# Editing a minibinder against a PNKP phosphatase domain

The binder covered a surface built from one target helix, the loop leading into it, and the end of a neighboring helix with its adjoining loop. The target was a polynucleotide kinase PNKP phosphatase domain-containing protein from unclassified Gammaproteobacteria, possibly a single domain of it. Structures and changes in binding were all computed, and none was checked by experiment.

Target sequence: MANIILCDIDGTVANNDHRQHFLEGKKDWDGFFSELVNDLPIQTIIDKVIQEQVSDKEIVFLTGRPERYRYSTTLWLKEHFDFDFKLLMRNDGDQRNKLEIKKEIFEKNFKSDEIYCVFENDYELIKMWKELSLVTIEVNL

Starting binder, 63 residues: QKRYSKKIRAFRAVLKEFKKEGGDIAAFIEPIRVIRKNFTEEELEMFKEILEENGMDFEKLKQ

Backbone model:
């Protein structure tokens, strides 16, 4: 039964524009993630996720954010979502691109027939989710 | 008076999850560092109170 909603964070439910400056020039990833608790909620998408969650759907956030920021990420998520969720993240030190990371996490944890829908903003990831025959809700900012 | 802000509720929920997962205190240093950088003194005082209610030493995590 398709009961799982996969939900991206950055650019999908969390607006991270205020911290993009850390990635200009020499990238400062520690700085970039250190301000994540100040992300603005993308409330229209959050409302859609809540609408799809109504009755019995399991929410799993799937993000390229590294594990060391799990609890600060969880803090932000619990501020903006009133339901229980799971959070799957990149292992610390894993420098692969987000497409490789999310594909691996997906393959290790899920079968495609378990997925009700996917919320995603990244063009390459949207393409990947659709190639896996997943119902994909494309987020355009 | 009790404080019911979404941030306070979220922080209590994070601590509950942390304890349920067997809570390695070292894993909580980064969240405290992030919180200290970004939250007001009033919010930080409330977080300190919550930590103490849960038997955690804010001063140990502050570094």
């Amino acid at each position: 039964m398709a009961n799982i909603i996969l939900c991206d964070i950055d650019g999908t439910v969390a607006n991270n524009d205020h911290r993009q400056h850390f990635l200009e020039g020499k990238k400062d990833w520690d700085g970039f993630f250190s301000e994540l608790v100040n992300d603005l909620p993308i409330q229209t998408i959050i409302d859609k996720v809540i609408q799809e969650q109504v009755s019995d759907k399991e929410i799993v956030f799937l993000t390229g954010r590294p594990e060391r920021y799990r609890y600060s990420t969880t803090l932000w998520l619990k501020e903006h979502f009133d339901f229980d969720f799971k959070l799957l993240m990149r292992n610390d030190g894993d420098q692969r691109n987000k497409l490789e990371i999310k594909k691996e996490i997906f393959e290790k944890n899920f079968k495609s027939d378990e997925i009700y829908c996917v919320f995603e903003n990244d063009y390459e990831l949207i393409k990947m989710w659709k190639e896996l025959s997943l119902v994909t809700i494309e987020v355009n900012l | 008076q009790k404080r019911y802000s979404k941030k306070i509720r979220a922080f209590r929920a994070v601590l509950k999850e942390f304890k349920k997962e067997g809570g390695d205190i070292a894993a909580f240093i980064e969240p405290i560092r992030v919180i200290r950088k970004n939250f007001t003194e009033e919010e930080l005082e409330m977080f300190k109170e919550i930590l103490e209610e849960n038997g955690m030493d804010f001063e140990k995590l502050k570094q």

The binder's first helix lay along the target helix carrying Tyr71, Leu75, Lys78 and Glu79. Its second helix ran from target Arg68 and Tyr71 to target Ser34 through Asn38. Each variant was made from the best design so far and compared with it.

## Asn38→Phe

Changing binder Asn38 to Phe was predicted to weaken binding. At the end of the second helix, the asparagine had hydrogen-bonded to the target's Ser34 backbone and to the target's own Asn38. A phenyl ring can make neither bond, a plausible cause, although the variant could not be placed reliably. Asn38 stayed.

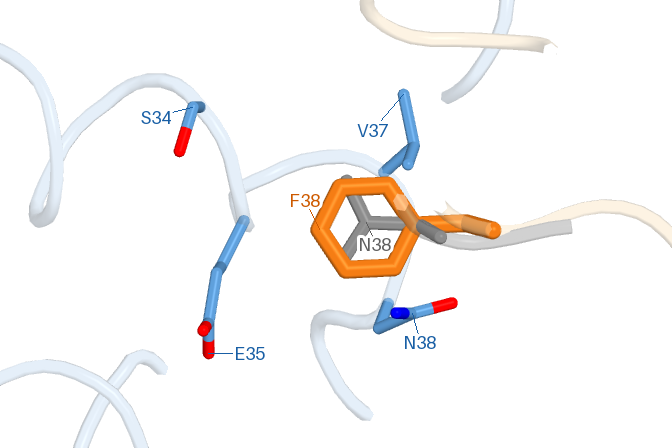
Asn38→Phe near target Ser34, Glu35, Val37 and Asn38, with the old side chain gray, the new one orange and target residues blue. In every panel, a dashed line is a polar contact in that particular model; the text goes by what most predictions agree on, which may be fewer bonds.

## Ala13→Val

Ala13→Val, in the first helix, was predicted to weaken binding. The alanine had rested against target Lys78, and the variant's position was uncertain. Branched valine may have crowded that spot or suited the helix less well. The edit was dropped.

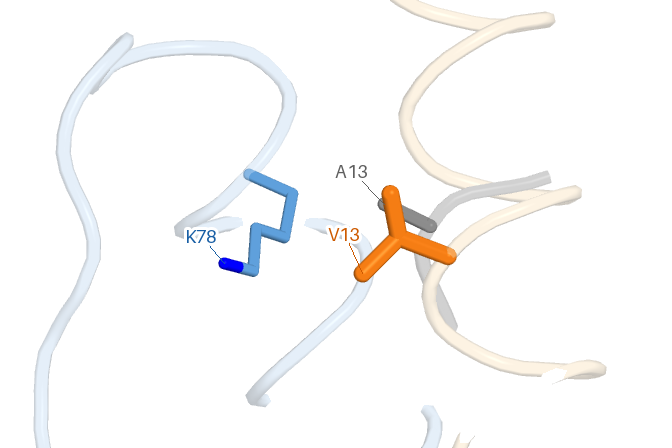
Ala13→Val beside target Lys78.

## Lys7→Arg

Lys7→Arg was predicted to strengthen binding greatly. The first-helix lysine had only leaned on target Glu79. Arginine formed a salt bridge with it and added hydrogen bonds to target Asn38 and the Val37 backbone. Its broad guanidinium group, rich in donors, probably let it span both parts of the site. This became the best design so far.

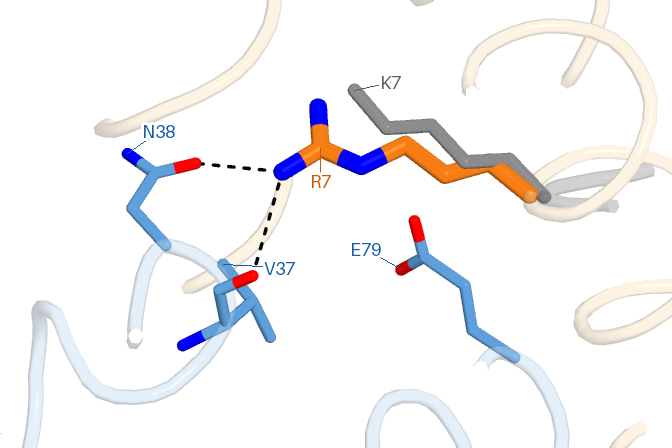
Lys7→Arg with target Val37, Asn38 and Glu79.

## Ala10→Gln

Predicted binding weakened sharply with Ala10→Gln. The alanine's methyl group had sat against target Lys78 and Glu79, and no dependable binding arrangement emerged for the variant. The helices may approach too closely here for glutamine. Ala10 was kept.

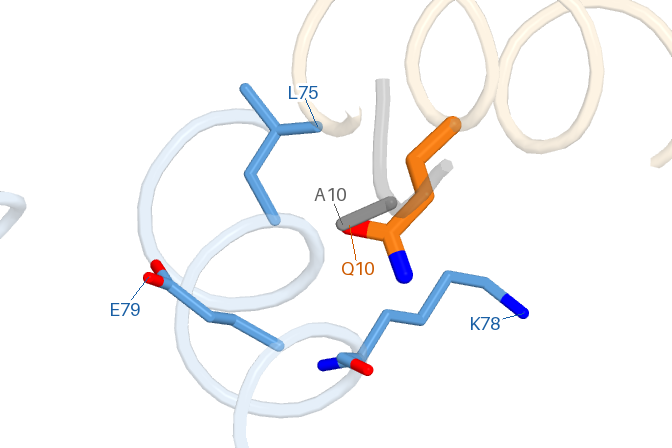
Ala10→Gln near target Leu75, Lys78 and Glu79.

## Val14→Leu, Phe18→Val and Asn38→Leu

Together, Val14→Leu, Phe18→Val and Asn38→Leu were predicted to weaken binding greatly. Leu14 still touched target Tyr71, Thr74 and Leu75, and Val18 still touched Tyr71. Leu38 lost the asparagine's hydrogen bonds, and binder Glu21 lost its bond to Tyr71. The variant was discarded, with no single edit identifiable as the cause.

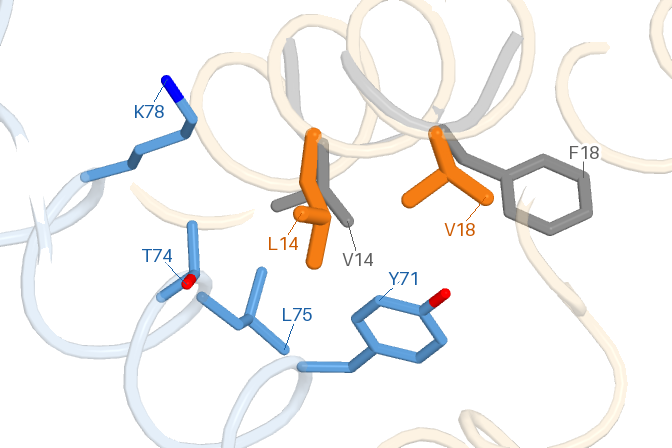
Val14→Leu and Phe18→Val with target Tyr71, Thr74, Leu75 and Lys78.

## Ile35→Val

Shortening Ile35 to Val was predicted to weaken binding. Isoleucine had reached from the second helix to target Leu75, which valine only grazed. The missing carbon probably loosened this hydrophobic contact, and Ile35 remained.

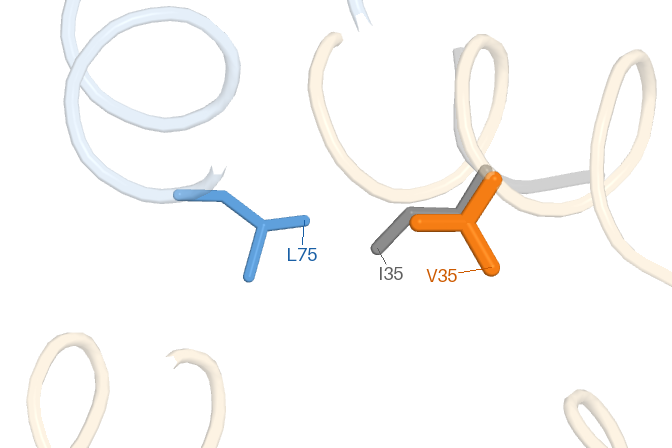
Ile35→Val beside target Leu75.

## Phe18→Val

Phe18→Val alone was predicted to weaken binding severely. Valine still met target Tyr71, but binder Phe28 lost contact with that tyrosine and binder Glu30 with target Arg68. The large ring may have supported the second helix as well as covering Tyr71, so this edit could have accounted for much of the earlier combined loss. Phe18 stayed.

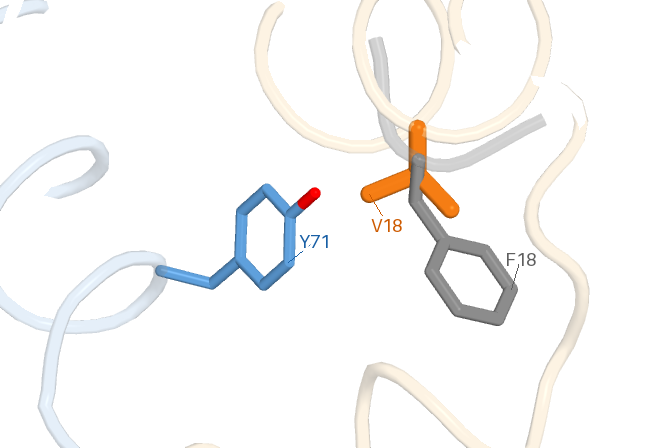
Phe18→Val beside target Tyr71.

## Arg7→Glu, Ala10→Gln and Phe18→Met

The combination of Arg7→Glu, Ala10→Gln and Phe18→Met was predicted to weaken binding greatly. Its placement was unreliable. Glu7 put a negative charge where arginine had paired with target Glu79, Gln10 had already fared badly alone, and Met18 removed a ring from beside target Tyr71. None was retained.

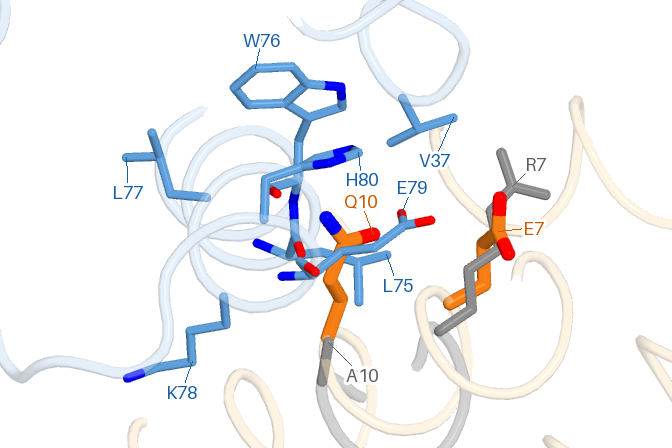
Ala10→Gln and Arg7→Glu, laid onto the earlier design's pose, near target Val37 and Leu75 through His80.

## Arg7→His, Ala10→Lys and Val14→Asn

A large predicted weakening followed Arg7→His, Ala10→Lys and Val14→Asn. No trustworthy complex was obtained. Histidine lacks arginine's reach, lysine brought bulk and positive charge near target Lys78, and asparagine replaced a hydrophobic contact with target Leu75. Any might have contributed, and all were dropped.

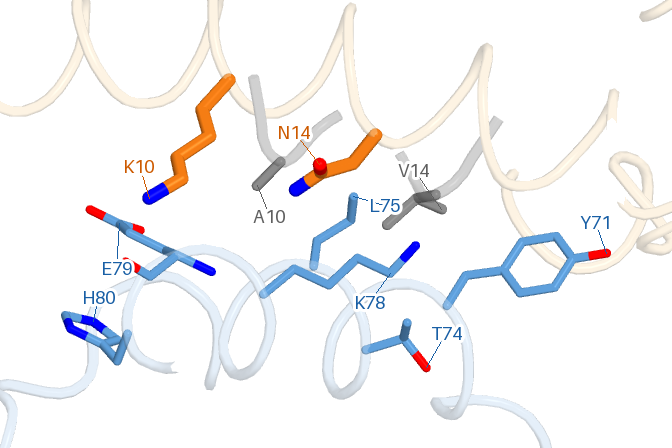
Val14→Asn and Ala10→Lys near target Tyr71, Thr74, Leu75, Lys78, Glu79 and His80.

## Ala10→Asn, Ala13→Met and Phe28→Asp

Ala10→Asn, Ala13→Met and Phe28→Asp were jointly predicted to weaken binding sharply. Both alanines facing target Lys78 grew larger, while a charge replaced the second-helix ring against target Tyr71. Crowding and lost aromatic packing were both plausible, but the variant's position was too uncertain to tell. It was set aside.

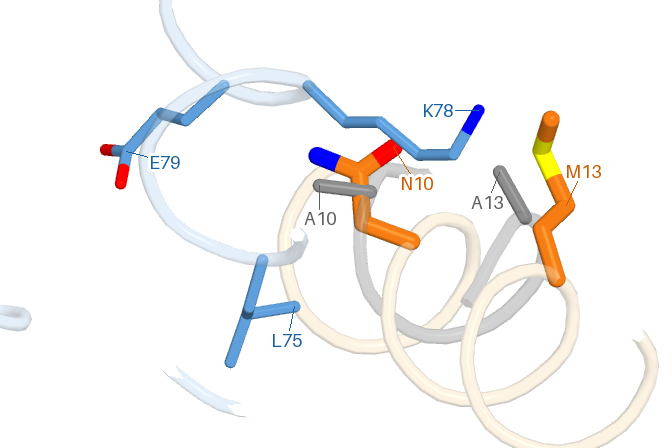
Ala10→Asn and Ala13→Met near target Leu75, Lys78 and Glu79.

## Lys6→Arg, Glu17→Asp and Pro31→Glu

Lys6→Arg, Glu17→Asp and Pro31→Glu together were predicted to strengthen binding. Arg6 settled against target Glu79, which lysine had only brushed, and Asp17 preserved a salt bridge to target Lys78. In the second helix, Pro31 had simply touched target Tyr71. Glu31 added hydrogen bonds to the target backbone at Arg70, Tyr71 and Ser72, and to the Ser72 side chain.

Those residues begin a helix, where exposed backbone NH groups suit a carboxylate. Such capping was a plausible source of the gain, though no edit was isolated. All three entered the best design so far.

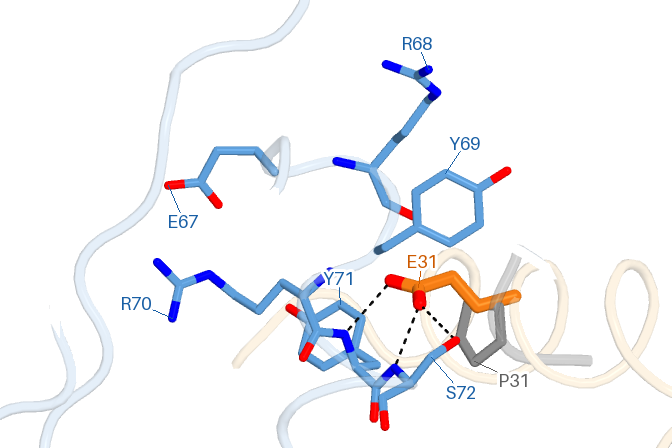
Pro31→Glu with target Glu67 through Ser72.

## Ala10→Met, Ala13→Tyr and Ile35→Ser

Binding was predicted to weaken greatly with Ala10→Met, Ala13→Tyr and Ile35→Ser. Met10 and Tyr13 kept the alanines' partners, while Ser35 traded packing against target Ser34 and Val37 for a hydrogen bond to the Ser34 backbone. Binder Phe11 lost target Leu75, and binder Arg7 lost its bond to target Asn38. The bulkier residues may have shifted the first helix, though Ser35 could also have mattered. The edits were dropped.

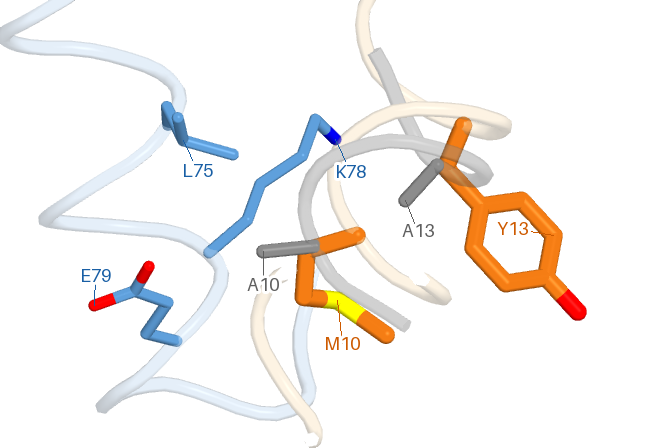
Ala10→Met and Ala13→Tyr with target Leu75, Lys78 and Glu79.

## Asn38→Ser

Binder Asn38→Ser left predicted binding essentially unchanged. Serine kept the hydrogen bond to the target's Ser34 backbone and still engaged target Asn38, now through a backbone hydrogen bond. Compared with phenylalanine's result, this suggested a position suited to small polar residues. The asparagine stayed.

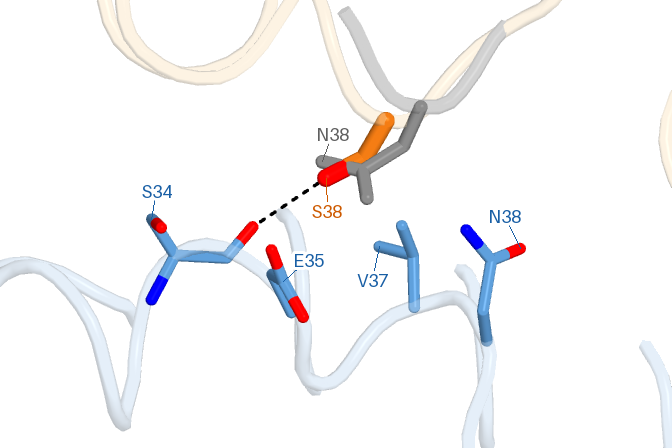
Asn38→Ser with target Ser34, Glu35, Val37 and Asn38.

## Arg9→Gln

Arg9→Gln made no appreciable difference to predicted binding. The first-helix arginine had formed a salt bridge with target Asp82, whereas glutamine had no lasting target contact. That peripheral charge pair apparently contributed little, perhaps because water competed for it. Arg9 remained.

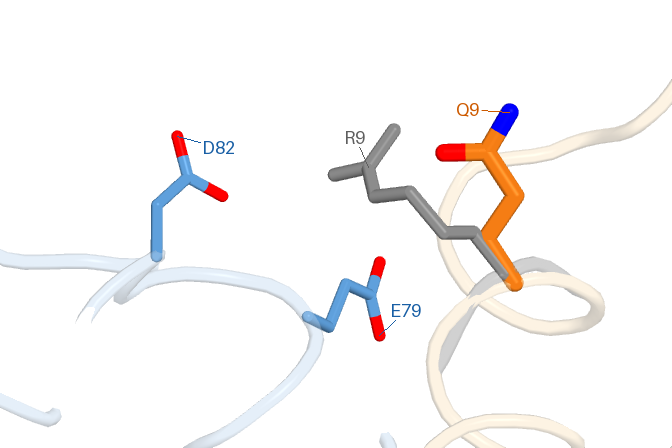
Arg9→Gln near target Glu79 and Asp82.

## Arg3→His, Arg6→Lys and Arg7→Glu

Arg3→His, Arg6→Lys and Arg7→Glu were predicted to weaken binding severely, and the variant could not be docked with confidence. Arg3 had made no consistent contact, while Arg6 and Arg7 had both met target Glu79. Repulsion between Glu7 and Glu79 was a likely contributor, although that edit was never tested alone. All three arginines were kept.

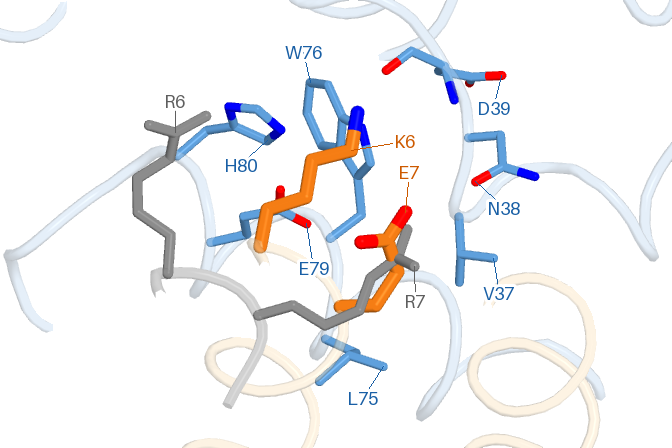
Arg7→Glu and Arg6→Lys, laid onto the earlier design's pose, near target Val37, Asn38, Asp39, Leu75, Trp76, Glu79 and His80.

## Glu31→Arg

Glu31→Arg was predicted to weaken binding greatly. Arginine touched target Arg68 and Tyr71 and hydrogen-bonded to the Arg68 backbone, but the bonds to Arg70 through Ser72 disappeared. A positive hydrogen-bond donor cannot cap the start of a helix as a carboxylate does, so this result supported the capping interpretation. Glu31 stayed.

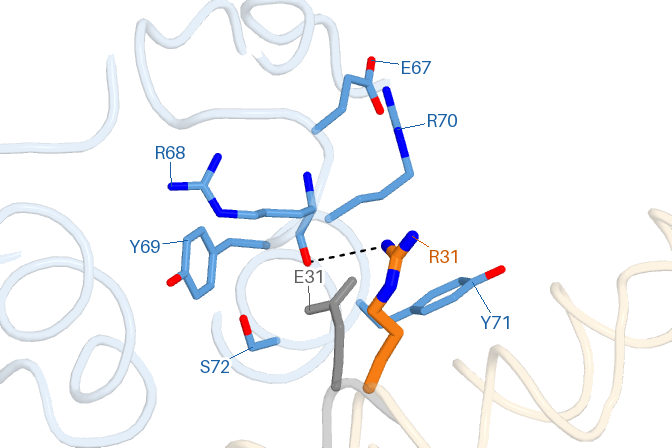
Glu31→Arg with target Glu67 through Ser72.

## Ala27→Gln

Ala27→Gln, in the second helix, was predicted to strengthen binding. Glutamine kept alanine's contact with target Tyr71 and reached the backbone of target Glu67 with a hydrogen bond. Binder Asp24, in the preceding loop, also gained packing and a backbone hydrogen bond with Tyr71. The longer polar side chain probably helped secure this edge, and the variant became the best design so far.

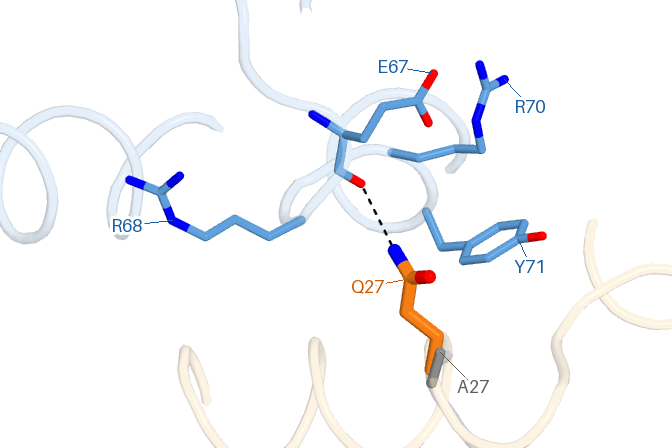
Ala27→Gln with target Glu67, Arg68, Arg70 and Tyr71.

## Arg6→Ala, Phe28→Arg and Glu31→Ala

Predicted binding weakened steeply with Arg6→Ala, Phe28→Arg and Glu31→Ala. Ala6 hardly reached target Glu79. Arg28 and Ala31 still touched target Tyr71, but the aromatic ring and the capping bonds were gone, as was binder Asp17's salt bridge to target Lys78. Losing the cap probably mattered, though its share could not be separated. The variant was discarded.

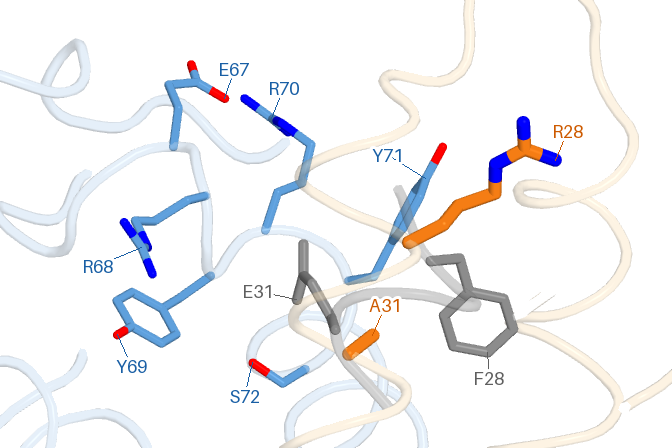
Glu31→Ala and Phe28→Arg with target Glu67 through Ser72.

## The final design

The best design overall carried Lys6→Arg, Lys7→Arg, Glu17→Asp, Ala27→Gln and Pro31→Glu. It was predicted to bind far more strongly than the starting design, with a confidently modelled interface in which binder Arg3 also reached target Glu79 and the Val37 backbone.

Final sequence: QKRYSRRIRAFRAVLKDFKKEGGDIAQFIEEIRVIRKNFTEEELEMFKEILEENGMDFEKLKQ

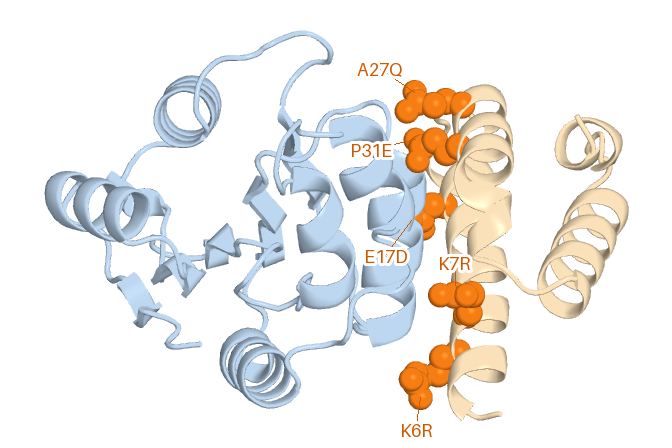
The final complex, with the target pale blue, the binder pale orange and side chains that differ from the start as orange spheres.

## What this target wants from a binder

The predictions favored polar anchors on either side of a hydrophobic center. Binder position 7 did best with arginine, linking target Glu79 to the Val37–Asn38 loop. Position 31 favored glutamate, capping the target helix at Arg70 through Ser72, and glutamine at 27 extended that edge to the Glu67 backbone.

Between them, the predictions favored phenylalanine at binder position 18 against target Tyr71, and isoleucine over valine at 35. Binder Phe11, Val14, Phe28 and Phe39 completed the packing around target Tyr71 and Leu75, though none was tested alone. Alanine did best at 10 and 13, facing target Lys78. Position 38 accepted asparagine or serine, and the salt bridge from position 9 appeared dispensable.

The predictions argued against enlarging those two alanines, shrinking the hydrophobic residues at 18 and 35, placing a bulky nonpolar group at 38, or reversing the charge at 31 and, less directly, at 7.